Student: Which surface of the target does this binder cover?

Tutor: A patch of loops and short strands on a methionine--tRNA ligase from Candidatus Shapirobacteria, mixing hydrophobic side chains, charges and exposed backbone. All structures and outcomes here are computed, not measured.

Student: The target sequence is: MDQIKYDDFAKVEFLVGEIKEAIEVEGSDKLLRLQVDFGEENLRTVFSGIKKWYKPEEIVGKKTVFVTNISPRKIMGEESQAMIFGAEDESGENMSMLLLDKDLPVGSKVF

The starting minibinder, our first baseline, is: QSRREEIAEILLEASKSGLDISDVYLKIKDNGLEGAYVEDANGNKVYVTKEDIIYFFDKYFFF

The binder's Phe62, in its tail, only grazes the target's Met83. Would you expect Phe62 to Trp to loosen the hold?

Tutor: No, the predicted hold is about the same, so the baseline stays. Trp62 makes a backbone hydrogen bond with the target's Gly49, to no clear benefit.

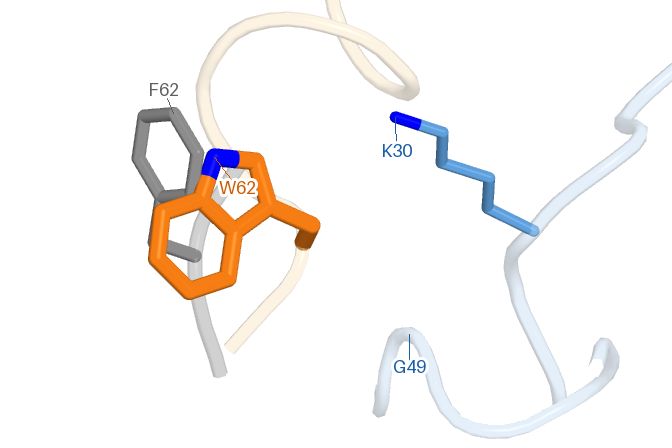
Phe62 to Trp near Lys30 and Gly49, with the old side chain gray, the new one orange and target residues blue. Dashes in these pictures mark polar contacts in a single prediction; the text counts only contacts that most of the models share.

Student: Tyr25, in the binder's second helix, rests on the target's Met76, while Phe63 brushes target residues including Phe47 and Met83. Tyr25 to Asp with Phe63 to Met: keep or toss?

Tutor: Toss; predicted binding is far worse, with no reliable placement of the binder. A charged aspartate probably suits the greasy methionine poorly, though either swap could be responsible.

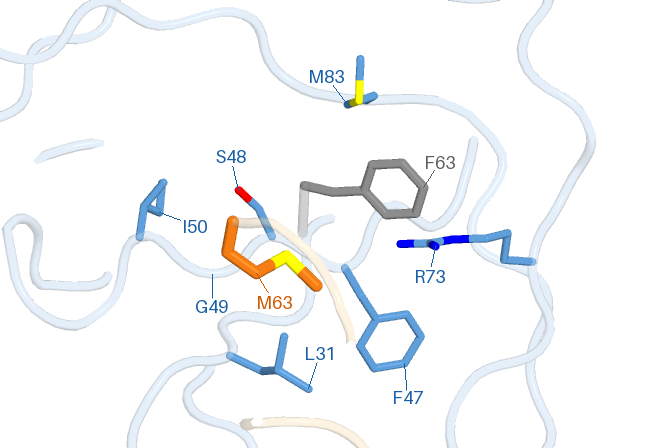
Phe63 to Met, with target residues including Phe47, Arg73 and Met83.

Student: Phe57, in the binder's third helix, lies against the target's Ile75 and Met76, and the tail's Phe61 against Leu31, Phe47, Arg73 and Ile75. Do Phe57 to Tyr and Phe61 to Pro make a better or worse binder?

Tutor: Neither; the candidate is predicted to be comparable, and the baseline stands. Tyr57 keeps those contacts, reaches the target's Arg73 and hydrogen-bonds to the Lys74 backbone. The backbones of Tyr60 and Pro61 bond to Arg73, perhaps offsetting the lost ring.

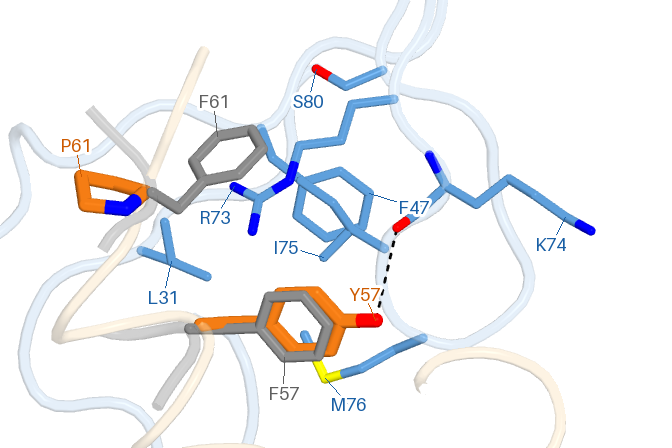
Phe57 to Tyr and Phe61 to Pro, around the target's Arg73, Lys74, Ile75 and Met76.

Student: With Phe57 on the target's Ile75 and Met76, and Phe63 in only light contact, would Phe57 to Trp plus Phe63 to Trp loosen the hold?

Tutor: No, they are predicted to tighten it, and both enter the baseline. Trp57 keeps the same partners, Trp63 settles against the target's Gly49, and the binder's Leu26 now reaches Met76. Larger rings may bury more surface, but neither swap can take sole credit.

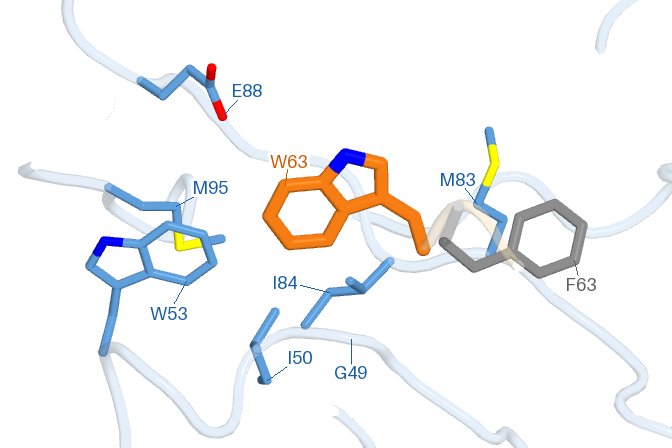
Phe63 to Trp, with target residues including Gly49, Ile50 and Met83.

Student: Asp58, in the third helix, hydrogen-bonds to the target's Ser28 and the backbones of Asp29 and Lys30. Phe61 lies by the target's Arg73. Asp58 to Lys with Phe61 to Gly: keep or toss?

Tutor: Toss; modelled binding is far worse, and no trustworthy complex emerges. Lysine might seem a good partner for the target's Asp29, but it cannot accept hydrogen bonds as aspartate does. Glycine may also make the tail too floppy.

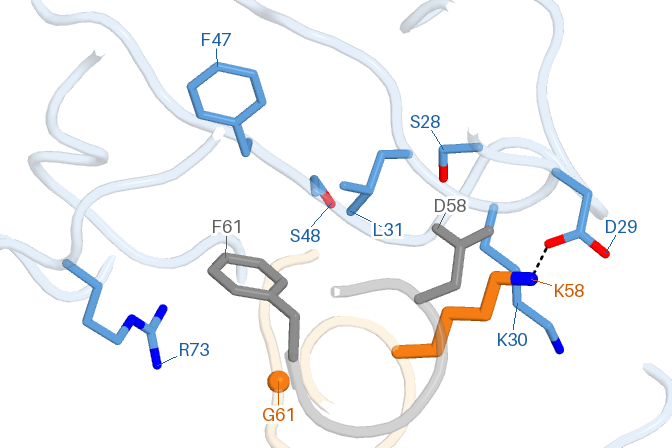
Asp58 to Lys and Phe61 to Gly, near the target's Ser28, Asp29, Lys30 and Arg73.

Student: Leu26, in the second helix, touches the target's Met76 and Gly77, and Phe62 skims Arg73 and Met83. Do Leu26 to Met and Phe62 to Trp make a better or worse binder?

Tutor: A better one, by prediction, and both carry forward. Met26 keeps leucine's partners, while Trp62 leans on the target's Lys30 and bonds backbone to backbone with Gly49. Trp63 shifts onto Ile70 and Arg73. Trp62 alone made little difference on the starting design, so the gain may come from flexible Met26 or from the combination.

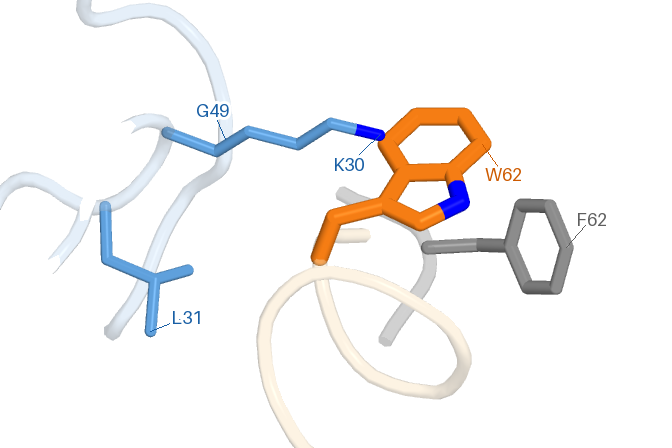
Phe62 to Trp beside the target's Lys30, Leu31 and Gly49.

Student: Trp57 covers the target's Ile75 and Met76. Would you expect Trp57 to Tyr to loosen the hold?

Tutor: No, the computed hold is about unchanged, and Trp57 stays. Tyrosine covers the same residues, suggesting either ring serves, although the binder's Ser22 and Ile54 lose contacts with Met76.

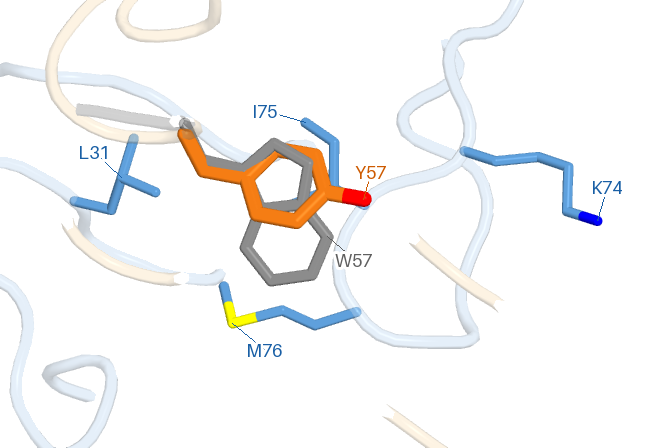
Trp57 to Tyr beside the target's Ile75 and Met76.

Student: Ile54, in the third helix, sits against the target's Gly27, Ser28 and Met76, and Asp58 bonds to the Ser28 loop. Ile54 to Thr with Asp58 to Lys: keep or toss?

Tutor: Toss; predicted binding falls sharply, leaving no dependable pose. Threonine offers less hydrophobic surface, but Lys58 has now appeared in both this and an earlier collapse, which makes it the likelier suspect.

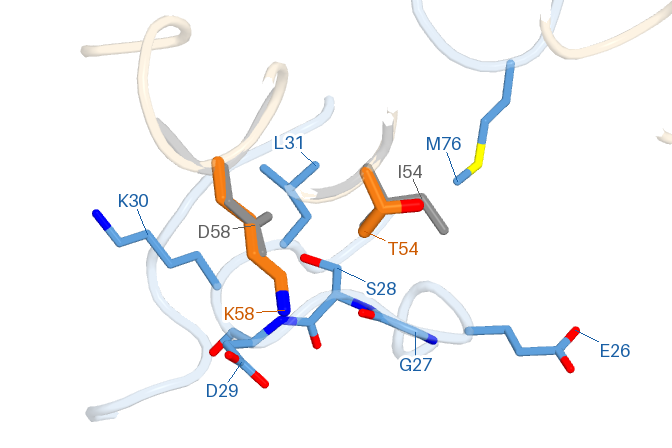
Ile54 to Thr and Asp58 to Lys, overlaid on the earlier design's pose near the target's Gly27, Ser28, Asp29 and Met76.

Student: Met26 lies along the target's Met76 and Gly77. Does Met26 to Tyr make a better or worse binder?

Tutor: A worse one in the prediction, so Met26 remains. Tyr26 touches Met76 and hydrogen-bonds to its backbone, but leaves Gly77, and the binder's Ile54 loses Met76. A rigid ring may fit this spot less well than an aliphatic chain.

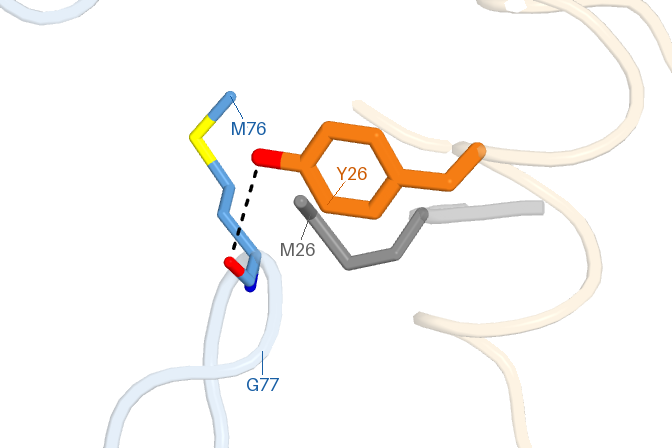
Met26 to Tyr beside the target's Met76 and Gly77.

Student: Trp63 contacts the target's Ile70, Arg73 and Met83, with a backbone bond to Arg73. Would Trp63 to Ile loosen the hold?

Tutor: Yes, it is predicted to loosen, so Trp63 stays. Ile63 reaches only the target's Ile84, and neighbouring Trp62 loses Lys30 and Gly49. The broad ring probably helps seat the whole tail.

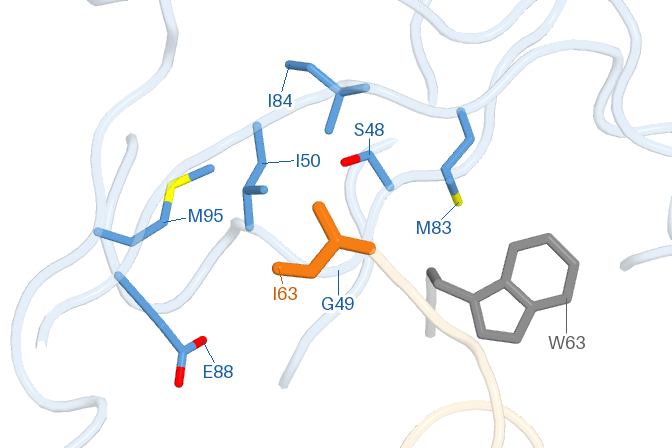
Trp63 to Ile, with target residues including Ile50, Met83 and Ile84.

Student: Asp58 hydrogen-bonds to the target's loop from Ser28 to Lys30, despite the like charge of Asp29. Asp58 to Tyr alone: keep or toss?

Tutor: Toss; predicted binding is far worse, with no credible docking. This candidate isolates the position. A compact carboxylate apparently fits the loop's hydrogen-bond donors in a way a bulky ring cannot.

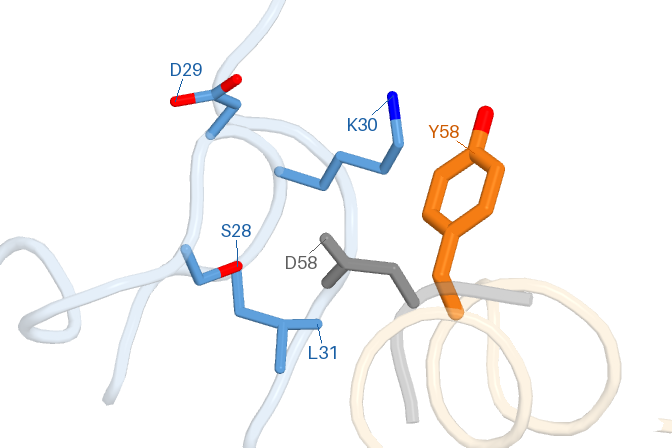
Asp58 to Tyr at the target's Ser28, Asp29, Lys30 and Leu31.

Student: Trp57 rests on the target's Ile75 and Met76, while Trp62 meets Lys30 and Gly49. Do Trp57 to Val and Trp62 to Lys make a better or worse binder?

Tutor: Worse, as modelled, and neither is kept. Val57 only grazes the target's Leu31 and Ile75, and Lys62 hardly reaches Arg73. Losing both rings likely leaves too little packing, though their shares are unclear.

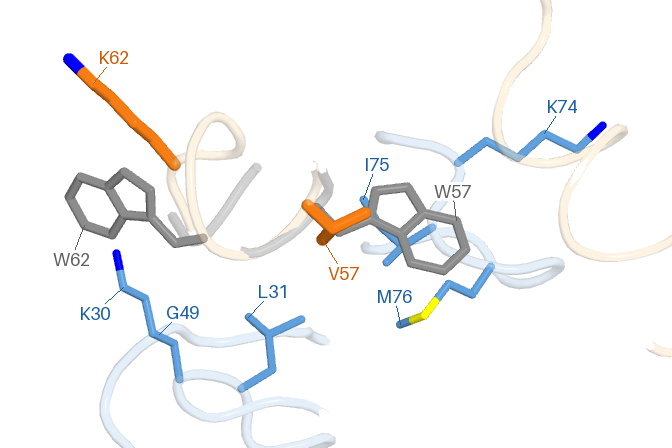
Trp57 to Val and Trp62 to Lys, near the target's Lys30, Gly49, Ile75 and Met76.

Student: Would Trp57 to Ile alone, over that same Ile75 and Met76 patch, loosen the hold?

Tutor: Yes, the expected hold is weaker, and Trp57 stays. Ile57 touches both residues, while Trp63 moves from the target's Ile70 and Arg73 to Ile50, Ile84 and Met95. Since tyrosine was tolerated, position 57 seems to need an aromatic face beyond mere greasiness.

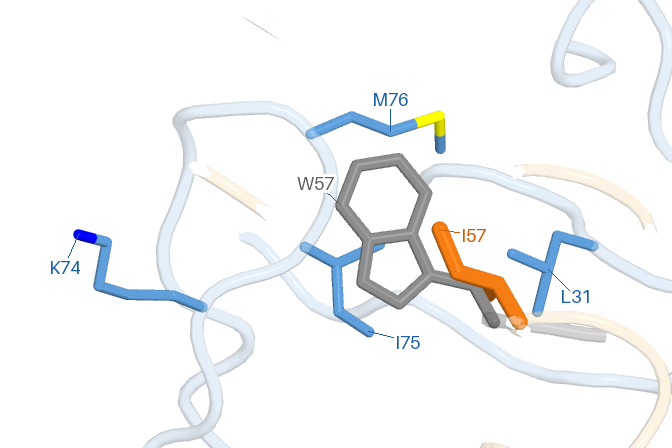
Trp57 to Ile beside the target's Leu31, Ile75 and Met76.

Student: Ser22, in the second helix, touches the target's Lys74 and hydrogen-bonds to the backbones of Met76 and Gly77. Asp58 holds the Ser28 loop. Ser22 to Lys with Asp58 to His: keep or toss?

Tutor: Toss; computed binding is far worse, and the binder finds no convincing position. Lysine would replace a small hydroxyl and bring positive charge near the target's Lys74, while histidine removes the carboxylate. Either could be enough.

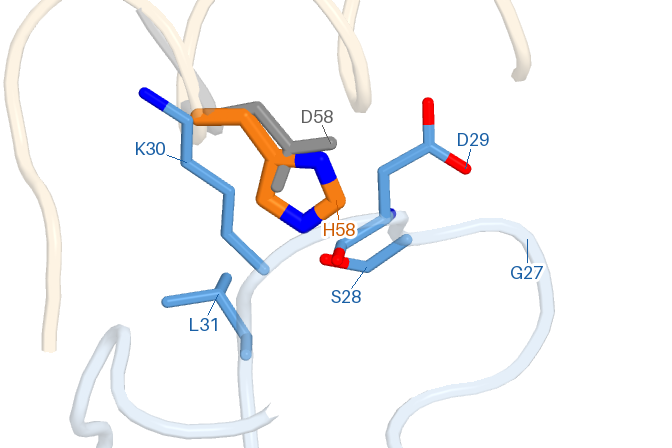
Asp58 to His, overlaid on the earlier design's pose near the target's Ser28, Asp29 and Lys30.

Student: Tyr25 leans on the target's Met76. Does Tyr25 to His make a better or worse binder?

Tutor: A far worse one by prediction, without a reliable bound arrangement, so Tyr25 remains. Methionine sits well against large aromatic rings, and histidine may be too small and polar. That also fits the earlier aspartate result.

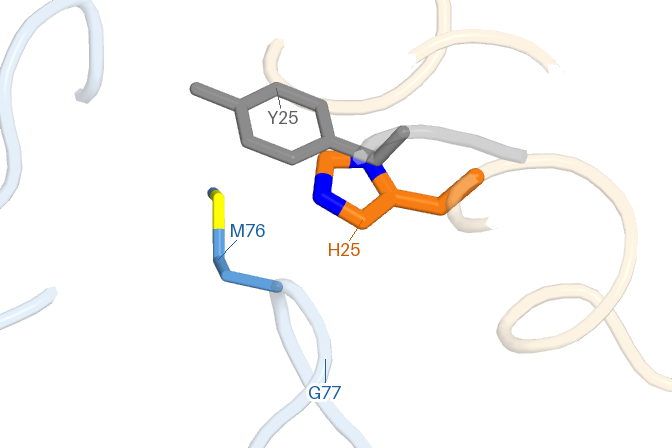
Tyr25 to His beside the target's Met76 and Gly77.

Student: Phe61 now rests on the target's Arg73 and bonds to it through its backbone. Would you expect Phe61 to Ala to loosen the hold?

Tutor: No, the predicted hold is far tighter, and this becomes the baseline. Ala61 makes only light contact, but the tail rearranges. Tyr60's backbone bonds to the target's Arg73, Trp62 moves onto Ile70 and Arg73, and Trp63 lies among Ile50, Ile84 and Met95. Removing the ring may let both tryptophans settle. Small size is no guarantee, since the proline and glycine candidates, each carrying another swap, brought no gain.

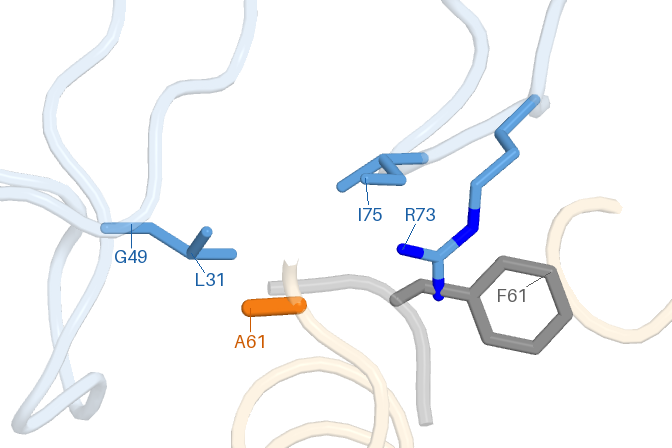
Phe61 to Ala near the target's Leu31, Gly49, Arg73 and Ile75.

Student: Asp58 still bonds to the target's Ser28 and Asp29. Trp63 spans Ile50, Ile84, Gly86 through Glu88 and Met95, with backbone bonds to Ser48 and Ile84. Asp58 to Glu with Trp63 to Lys: keep or toss?

Tutor: Toss; predicted binding is far worse. Glu58 preserves the hydrogen bonds, and Lys63 forms a salt bridge with the target's Glu88. That probably cannot repay the lost tryptophan packing, although the longer glutamate may also cost something.

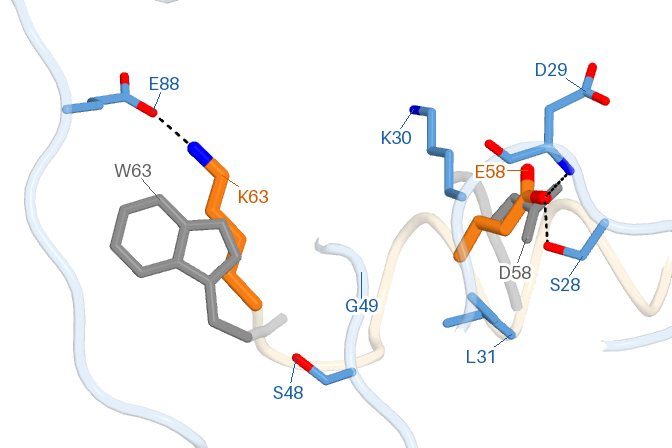
Asp58 to Glu and Trp63 to Lys, near the target's Ser28, Asp29, Ser48 and Glu88.

Student: Which design comes out best overall?

Tutor: The one carrying Met26, Trp57, Ala61, Trp62 and Trp63, predicted to bind far better than the start, with a confidently modelled interface: QSRREEIAEILLEASKSGLDISDVYMKIKDNGLEGAYVEDANGNKVYVTKEDIIYFWDKYAWW

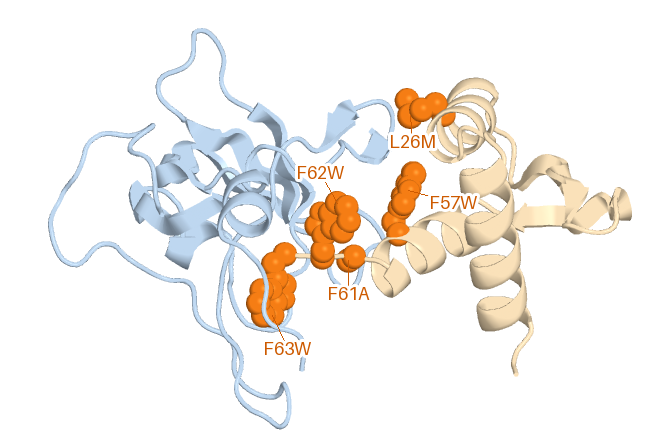
The whole final complex, with the target pale blue, the binder pale orange and side chains that differ from the start as orange spheres.

Student: What does this target want from a binder?

Tutor: The predictions favor surrounding the target's Met76 with hydrophobic side chains: tyrosine at binder position 25, methionine at 26, isoleucine at 54, and tryptophan or tyrosine at 57. They favor Asp58 against the Ser28 loop, since every candidate replacing it fares far worse. Asp20's salt bridge to the target's Lys74 and Ser22's bonds to the target's backbone persist, though neither residue is swapped alone. In the tail, they favor alanine at 61 followed by tryptophans, Trp62 on the target's Ile70, Arg73 and Met83, and Trp63 among Ile50, Ile84 and Met95. They argue against small polar residues at 25, tyrosine at 26, branched aliphatic side chains at 57 or 63, and trading broad packing for a salt bridge.